Researcher: The target is a bacterial PEP-CTERM protein-sorting domain-containing protein: MKITTLLGLGAFALGLSGSALAAPFINGGFEDGNTNGWVTGGGDRGYIDNGSLSPENVLPGGSLYAGASSRSAVIGAGSLDPILGTRLGSTVYSGNYSYRIEDTYSGGYASAISQHVQNYTDSSIFFAWKAVLENGGHAESESALFKVVLRDDTTGNVLISRSYDAGGTGGGVDTRFSSFGEFFYTPQWQIEQLNIDSALSGHDFTLSLLAADCEWTGHTGYAYLDGFGAVLPPSGSVPLPGTLALMGLGLAGLGAVRRRKQA

The starting binder is a nanobody: QVQLQESGGGLVQPGGSLRLSCAASGRTSNTYLSSWFRQAPGKEREFVAVAIRRGGATFYADSVQGRFTVSRDDAKNTVYLQMNSLKPEDTAVYYCAIKIQLTPDRFETYWGQGTQVTVSA

The predicted pose of the binder on its target:
């Protein structure tokens, strides 16, 4: 028991030291109030369909790269979405800041953000997201887009590619999305988990994300990002007072009714 | 100001070929991409092909992939569309467009007046 306690304390101390070393993403929560540690880019999406458009196209060295993204922004806690307001709920998942990739304007623009991590040994990459994707009747291949790409830089392979678009996977097919007019959006923060096979432990990786307007310039696409890291981020966003109180009262009422029926 | 003039359209039989040209004049030094669109009667204008300035990458609509080739001659400020294995459904007015980068996040598109392509037996 004493040796187990010392081993437990040693593991606890190593865990605490590991927490300082486990910040594999620089500024993963954007808590610096800026994009330190991240590379950004943007450009016109060039009439490229959603299947062919990738973050690398608008990042430095990409064929569509037109400069660092000026349409994206660091978002402070308590800010409402300019289009959906309280329908989207919080725009910061944890801490004081999040990052909005893209903006609320259309125009066929794409924005990307990426970070390269070296010698990654954790089993997953986590982050939180909300997406806002406007559908004006375009097919999934042409509609507003949110895309996540994980590349193994050691092997050169894309390991994971996930896409959400207004005309397909986000547009009423995925139950995580609600609708308001032409907008499909995630009212709840979504936790993305990118699993890394243990055989790839210690490789270098690049995580890249893209948000794009629709191909034809009429409809906007953007996303809020927060909490990039090796562990599930703790939620700490400021709740919207009235909405949360009403939801809490409703759930409590339903719970009481259900318990009475069971008895 | 940028002006674009298409040429090379005409009447051709199915399976034939045409080469369209688009001559640009004016302030073209910041051309970001050059593209071709087409519009058949009663239909929306549709994308055909794009040539991206940086790296020379090209992309095509599925309906023309493998049959059409877009290219540029920067010395002549001219964009070409080589159209092979033409089909009746390729019948349309073909428009050239160029996109000029004004700032990192602001672009301006200029259009030609169009050239008629008719594919008919």
């Amino acid at each position: 028991m004493k040796i187990t306690t010392l081993l437990g304390l040693g593991a606890f101390a190593l865990g605490l030291s590991g927490s300082a070393l486990a910040a594999p993403f620089i500024n993963g929560g954007f808590e610096d109030g800026n994009t330190n540690g991240w590379v950004t880019g943007g450009g016109d999406r060039g009439y490229i369909d959603n299947g062919s458009l990738s973050p690398e196209n608008v990042l430095p060295g990409g064929s569509l790269y037109a400069g660092a993204s000026s349409r994206s922004a660091v978002i402070g806690a308590g800010s409402l979405d300019p289009i959906l307001g309280t329908r989207l709920g919080s725009t910061v998942y944890s801490g004081n800041y999040s990052y909005r990739i893209e903006d609320t304007y259309s125009g066929g623009y794409a924005s990307a953000i990426s970070q390269h991590v070296q010698n990654y040994t954790d089993s997953s990459i986590f982050f939180a997201w909300k997406a806002v994707l406007e559908n004006g009747g375009h097919a999934e291949s042409e509609s507003a887009l949110f895309k996540v790409v994980l590349r193994d830089d050691t092997t050169g392979n894309v390991l994971i590619s996930r896409s959400y678009d207004a005309g397909g996977t986000g547009g009423g097919v995925d139950t995580r999305f609600s609708s308001f007019g032409e907008f499909f959006y995630t009212p709840q923060w979504q936790i993305e988990q990118l699993n890394i096979d243990s055989a790839l432990s210690g490789h270098d990786f690049t995580l890249s994300l893209l948000a794009a307007d629709c191909e034809w310039t009429g409809h906007t696409g953007y996303a809020y990002l927060d909490g990039f890291g090796a562990v599930l981020p703790p939620s700490g966003s400021v709740p919207l007072p009235g909405t949360l109180a009403l939801m809490g009262l409703g759930l409590a009422g339903l719970g009481a009714v259900r318990r009475r029926k069971q008895a | 100001q940028v002006q674009l003039q298409e040429s090379g359209g005409g009447l051709v039989q199915p399976g034939g070929s045409l080469r369209l040209s688009c001559a640009a004049s004016g302030r073209t030094s910041n051309t970001y991409l050059s593209s071709w669109f087409r519009q058949a009667p009663g239909k929306e204008r549709e994308f055909v092909a794009v040539a991206i300035r940086r790296g020379g990458a090209t992309f095509y609509a599925d309906s023309v992939q493998g049959r059409f080739t877009v290219s540029r001659d920067d010395a002549k400020n001219t964009v070409y569309l080589q159209m092979n294995s033409l089909k009746p459904e390729d019948t349309a007015v073909y428009y050239c467009a160029i996109k000029i980068q004004l700032t990192p996040d602001r672009f301006e598109t200029y259009w030609g007046q169009g050239t008629q392509v008719t594919v008919s037996a």

How does it sit?

Modeller: All structures and binding effects here are computed, and none of these nanobodies has been made or assayed. Numbering runs sequentially along each chain, without an antibody scheme.

In CDR1, the binder's Tyr32 hydrogen-bonds to the backbone of target Asp44 and Leu64. CDR2 lies along the target's loop from Gly62 to Tyr65, while the framework's Phe37 and Phe47 rest against target Tyr47 and Trp216. From CDR3, Lys99 forms a salt bridge with target Asp44, and Phe107 covers target Gly43, Asp44, Ala66 and Tyr109.

Researcher: What does S35N+I52M do?

Modeller: Computed binding goes down sharply, and the variant has no reliable pose. The binder's Ser35, in CDR1, sits against target Tyr47, and its Ile52, in CDR2, against target Ser63 and Leu64. Both replacements are longer and may crowd these spots. The starting design remains the parent.

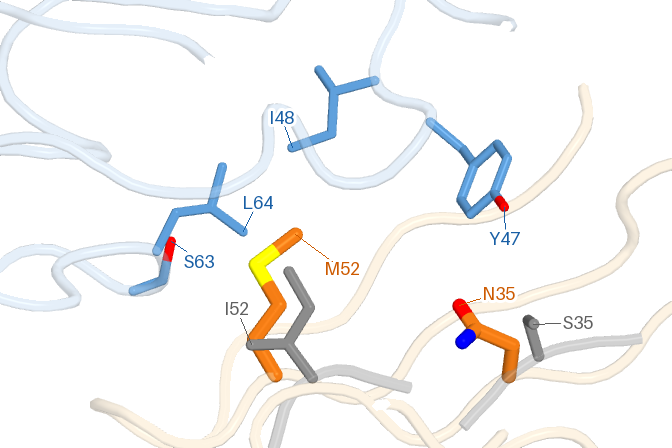
S35N+I52M near target Tyr47, Ile48, Ser63 and Leu64, with old side chains gray, new ones orange and target residues blue. In every panel, a dashed line is a polar contact in that particular model; only those that persist from model to model count as bonds in the text.

Researcher: And I52N+R54S, both in CDR2?

Modeller: That is expected to help, and it becomes the parent. The binder's Ser54 gives up the hydrogen bonds Arg54 made to the backbone of target Gly62 and Tyr65. Its Asn52, however, bonds to the backbone of target Gly62, Ser63 and Tyr65, which isoleucine's hydrocarbon side chain cannot do. A short amide plausibly suits this exposed loop backbone, though neither mutation appears alone.

The pose also shifts. The binder's Leu33 and Val50 now meet target Leu64, its Phe47 moves from target Tyr47 to Ile48, and its Phe37 leaves target Trp216.

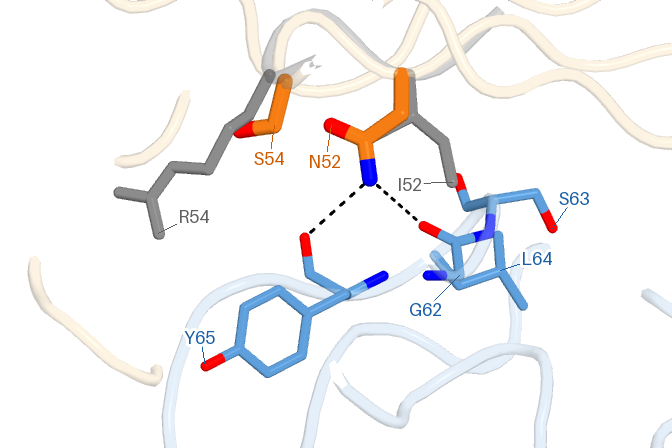
I52N+R54S beside target Gly62, Ser63, Leu64 and Tyr65, with the old binder overlaid on the new pose.

Researcher: How about Y32K+F59M?

Modeller: It is expected to hurt badly, with no dependable placement. Besides its hydrogen bonds, the parent's Tyr32 lies against target Leu64 and Ala66, while its Phe59, in CDR2, contacts target Ile48, Ser52 and Asn57. Flexible chains may fill these places less well than flat rings. The parent stays.

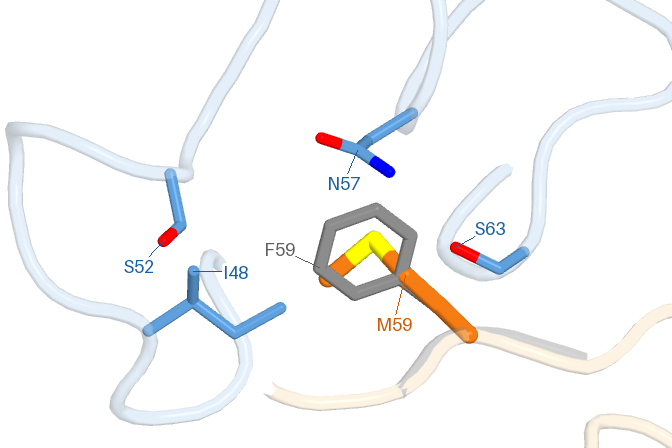
F59M on the parent's pose, near target Ile48, Ser52, Asn57 and Ser63.

Researcher: What happens with L33F+K99L?

Modeller: Computed binding falls steeply, and the pose becomes uncertain. Leucine cannot replace the salt bridge from the binder's Lys99 to target Asp44, so that acid may be left without a partner. In CDR1, phenylalanine may also be too bulky where Leu33 meets target Leu64. Neither mutation is kept.

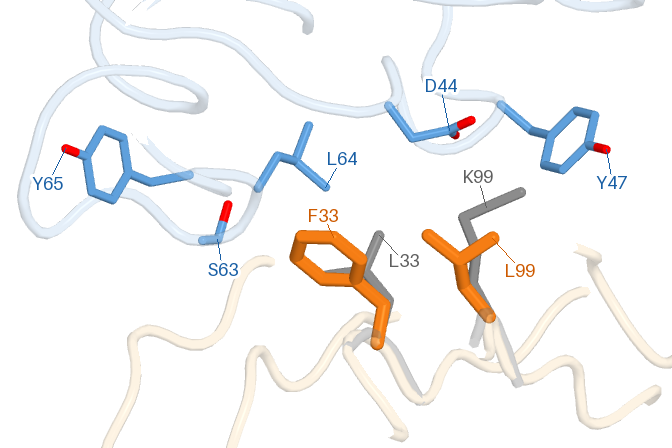
L33F+K99L on the parent's pose, near target Asp44, Tyr47 and Leu64.

Researcher: And Y32R+L33I, side by side in CDR1?

Modeller: Computed binding goes far down, with no settled pose, so the parent stands. Arginine can donate hydrogen bonds, but probably not with the geometry the binder's Tyr32 offers target Asp44 and Leu64. Isoleucine branches closer to the backbone than Leu33 and may fit differently against target Leu64.

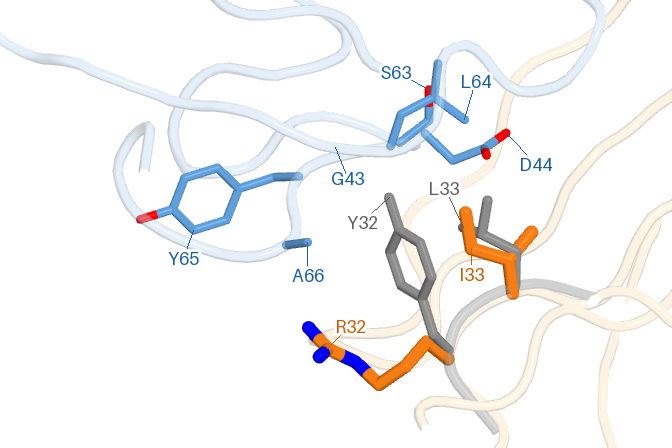
Y32R+L33I on the parent's pose, near target Asp44, Leu64 and Ala66.

Researcher: What about F59L+F107M?

Modeller: The pair is expected to hurt considerably and is dropped. The binder's Leu59 only grazes target Ile48, Ser52, Asn57 and Ser63. Its Met107 just brushes target Asp44 and Tyr109, where Phe107 sat snugly, and its Asn52 loses the bond to target Gly62. Both new side chains are hydrophobic, but they seem to lack the breadth of the rings they replace.

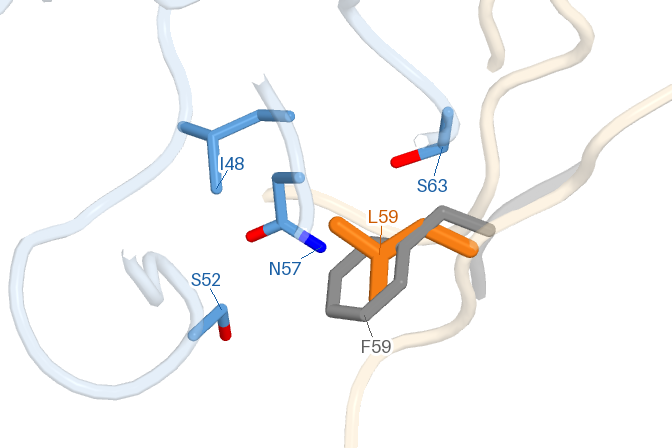
F59L beside target Ile48, Ser52, Asn57 and Ser63.

Researcher: How does Y32F+D105Q fare?

Modeller: Computed binding goes down heavily, and no clear pose emerges. Phenylalanine keeps the ring of the binder's Tyr32 but lacks its hydrogen-bonding hydroxyl. In CDR3, the parent's Asp105 bonds to target Ser70 and forms a salt bridge with target Arg71, which neutral glutamine cannot match. Either loss could be responsible, and the parent is unchanged.

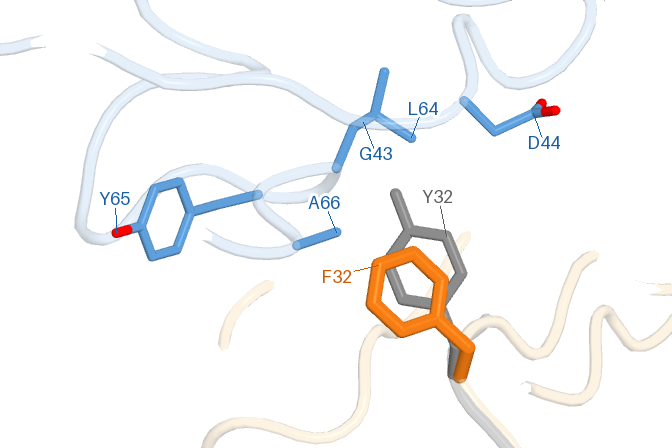
Y32F on the parent's pose, near target Asp44, Leu64 and Ala66.

Researcher: And Y32F+F59I?

Modeller: A large drop in computed binding rules it out, and its position on the target is unresolved. The binder again lacks the hydroxyl at 32, and compact, branched isoleucine may not span target Ile48, Ser52 and Asn57 as Phe59 does.

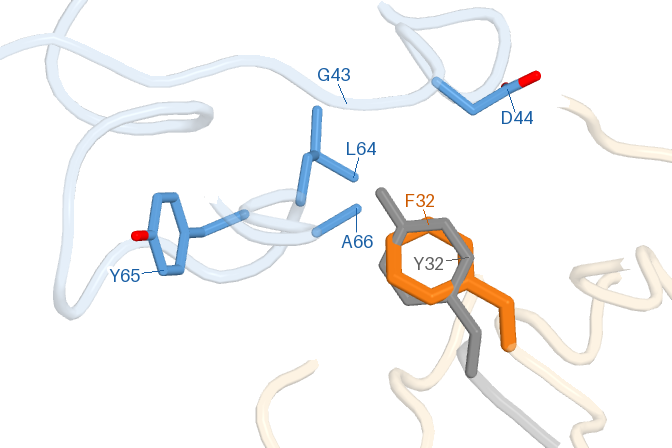
Y32F near target Gly43, Asp44, Leu64, Tyr65 and Ala66.

Researcher: What does Y32F+N52R give?

Modeller: It is expected to hurt severely, leaving no trustworthy pose, and is set aside. Arginine is much longer than the binder's Asn52 and probably overshoots the backbone of target Gly62, Ser63 and Tyr65. With the hydroxyl at 32 gone too, both CDR1 and CDR2 could lose their hold on that loop.

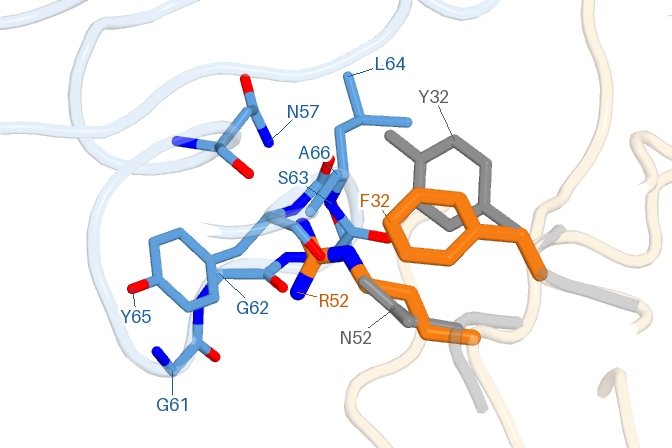
Y32F+N52R on the parent's pose, along the target loop from Gly61 to Ala66.

Researcher: And Y32F+F59S?

Modeller: Here computed binding goes well down and the placement is unreliable, so the parent holds. Serine at binder position 59 is probably too short to reach target Ile48 and Asn57. The missing hydroxyl at 32 is a recurring suspect, but Y32F always comes with another mutation.

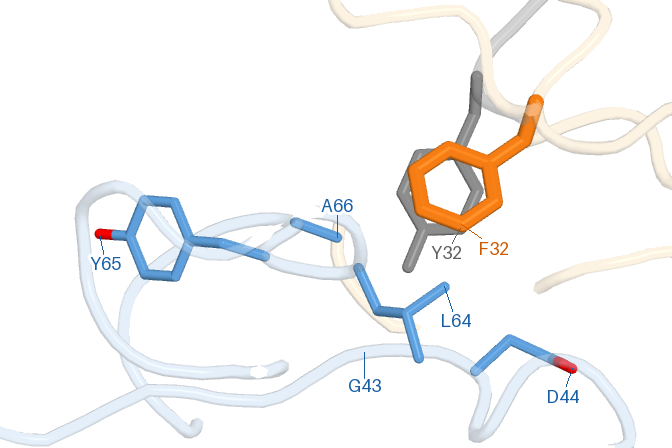
Y32F beside target Asp44, Leu64 and Ala66.

Researcher: How about L33H+D105Y?

Modeller: Those are expected to hurt a great deal, with no firm pose, and neither is retained. Histidine puts a polar ring where the binder's Leu33 meets the greasy target Leu64. Tyrosine removes the charge that Asp105 presents to target Arg71, and may be too large beside target Ser70 and Tyr109.

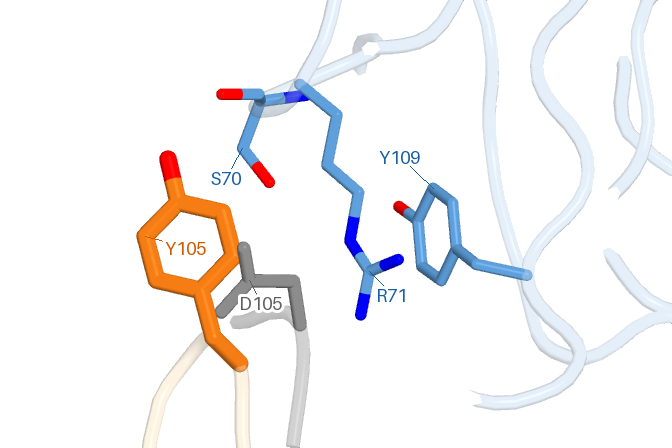
D105Y on the parent's pose, near target Ser70, Arg71 and Tyr109.

Researcher: What comes of A57L+Q101G?

Modeller: Computed binding goes down sharply, the pose is uncertain, and the parent stays. The contacts do little to explain it. The binder's Ala57, in CDR2, only skims target Gly61 to Ser63, and its Gln101, in CDR3, hardly reaches target Ala66. Leucine might crowd the target loop, or glycine might loosen CDR3.

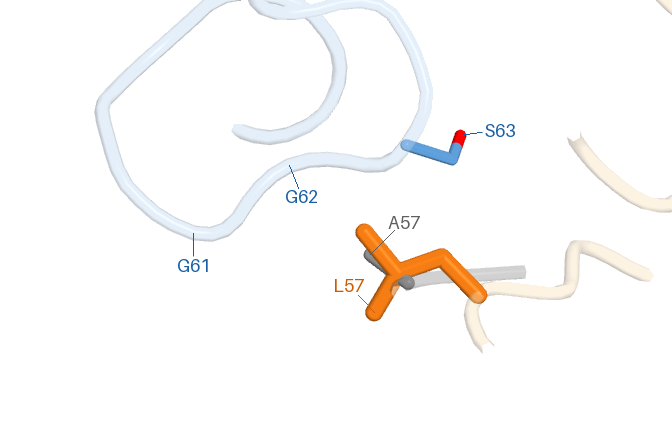
A57L beside target Gly61, Gly62 and Ser63.

Researcher: And F59Q+F107W?

Modeller: Computed binding goes up, making this the new parent. The binder's Gln59 still leans on target Ile48 and adds hydrogen bonds to target Ser63 and to Asn57, in a helix. Its Trp107 keeps Phe107's contacts with target Asp44, Ala66 and Tyr109, extends to Gly43, and hydrogen-bonds to Asp44 through its ring nitrogen. Each seems to combine packing with a polar group the target can use, though the credit cannot be divided.

Elsewhere, the binder's Tyr32 gains contact with target Tyr65, its Trp111 leaves target Tyr47, and its Asp105 loses the salt bridge to target Arg71.

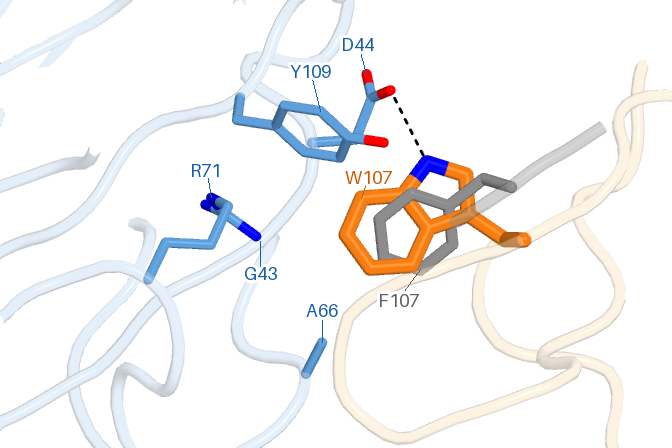
F107W among target Gly43, Asp44, Ala66, Arg71 and Tyr109.

Researcher: What about P104L+D105N, in CDR3?

Modeller: The variant is expected to hurt greatly and is not kept. The binder's Pro104 scarcely contacts target Ala66, and Leu104 finds no lasting partner. Its Asn105 keeps the bond to target Ser70 and adds one from its backbone to target Tyr109. However, the binder's Trp107 loses its bond to target Asp44, its Gln59 leaves target Ile48, and its Tyr32 leaves target Tyr65. Removing the rigid proline may reshape CDR3 and disturb these other contacts.

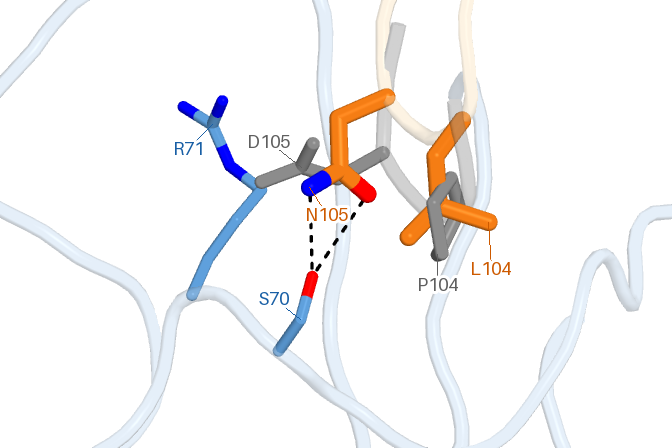
P104L+D105N near target Ser70 and Arg71.

Researcher: And Y32L+P104S?

Modeller: Computed binding goes far down, without a credible pose, so the parent remains. Leucine offers neither the hydroxyl nor the flat ring that the binder's Tyr32 sets against target Leu64, Tyr65 and Ala66. Serine at 104 removes little contact but may make CDR3 floppier.

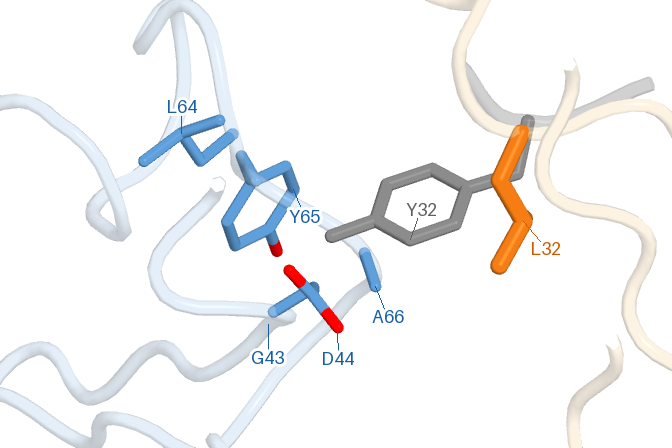
Y32L on the parent's pose, near target Asp44, Leu64, Tyr65 and Ala66.

Researcher: How does T58I+K99Y do?

Modeller: It is expected to hurt markedly, has no stable placement, and is discarded. The binder's Thr58, in CDR2, only brushes target Ser63. The likelier cause is the loss of Lys99, since tyrosine, like leucine, cannot balance the charge of target Asp44.

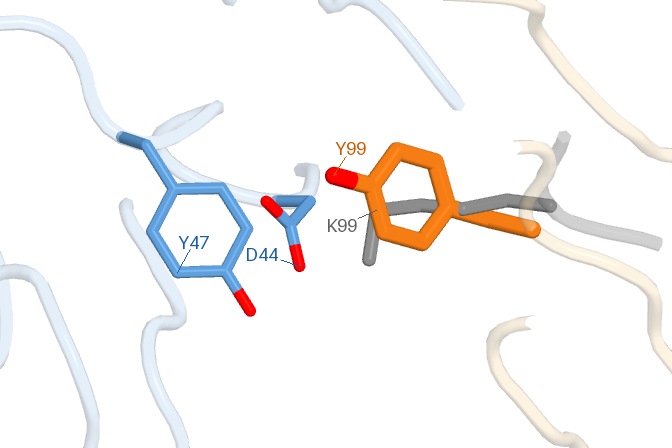
K99Y on the parent's pose, near target Asp44 and Tyr47.

Researcher: And V50I+N52D, in CDR2?

Modeller: Computed binding goes down steeply, with the pose in doubt, and the parent is retained. Isoleucine adds bulk where the binder's Val50 meets target Leu64. Aspartate matches Asn52 in size but lacks its hydrogen-bond donor, so it may repel backbone carbonyls around target Gly62, Ser63 and Tyr65.

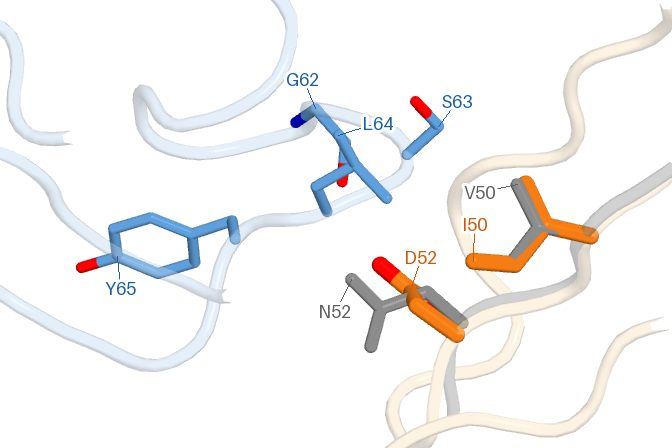
V50I+N52D on the parent's pose, beside target Gly62, Ser63, Leu64 and Tyr65.

Researcher: Which design comes out best?

Modeller: The one carrying I52N+R54S+F59Q+F107W. Its computed binding is far above the starting design's, and its interface is predicted with confidence. Its sequence is: QVQLQESGGGLVQPGGSLRLSCAASGRTSNTYLSSWFRQAPGKEREFVAVANRSGGATQYADSVQGRFTVSRDDAKNTVYLQMNSLKPEDTAVYYCAIKIQLTPDRWETYWGQGTQVTVSA

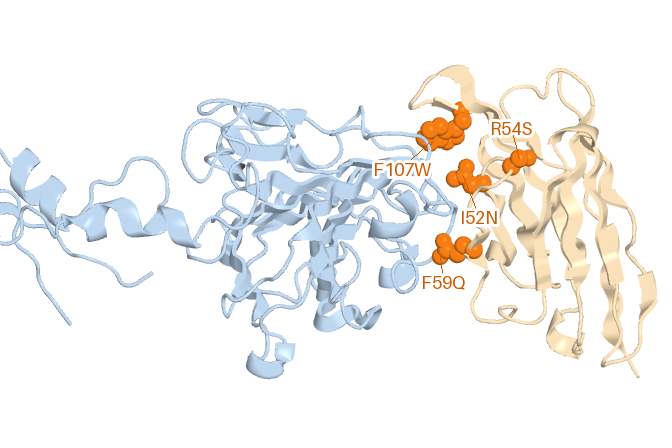
The whole final complex, with the target pale blue, the binder pale orange and the mutated side chains as orange spheres.

Researcher: So what does this target want from a binder?

Modeller: The predictions favor a close fit around target Asp44, on a strand, and along the loop from Gly62 to Ala66. Around Asp44, that means a positive lysine at binder position 99 and a broad, hydrogen-bonding tryptophan at 107. Along the loop, it means tyrosine with its hydroxyl at 32, a short neutral amide at 52, and modest hydrophobic residues, Leu33 and Val50, against target Leu64. Glutamine at 59 links target Ile48, Asn57 and Ser63.

They disfavor replacing the binder's Tyr32 or Pro104, removing the charge at 99, putting long or charged side chains at 52, and trading the rings at 59 and 107 for slimmer hydrophobic chains. Because every variant changes a pair of residues, each preference at a single position remains an inference.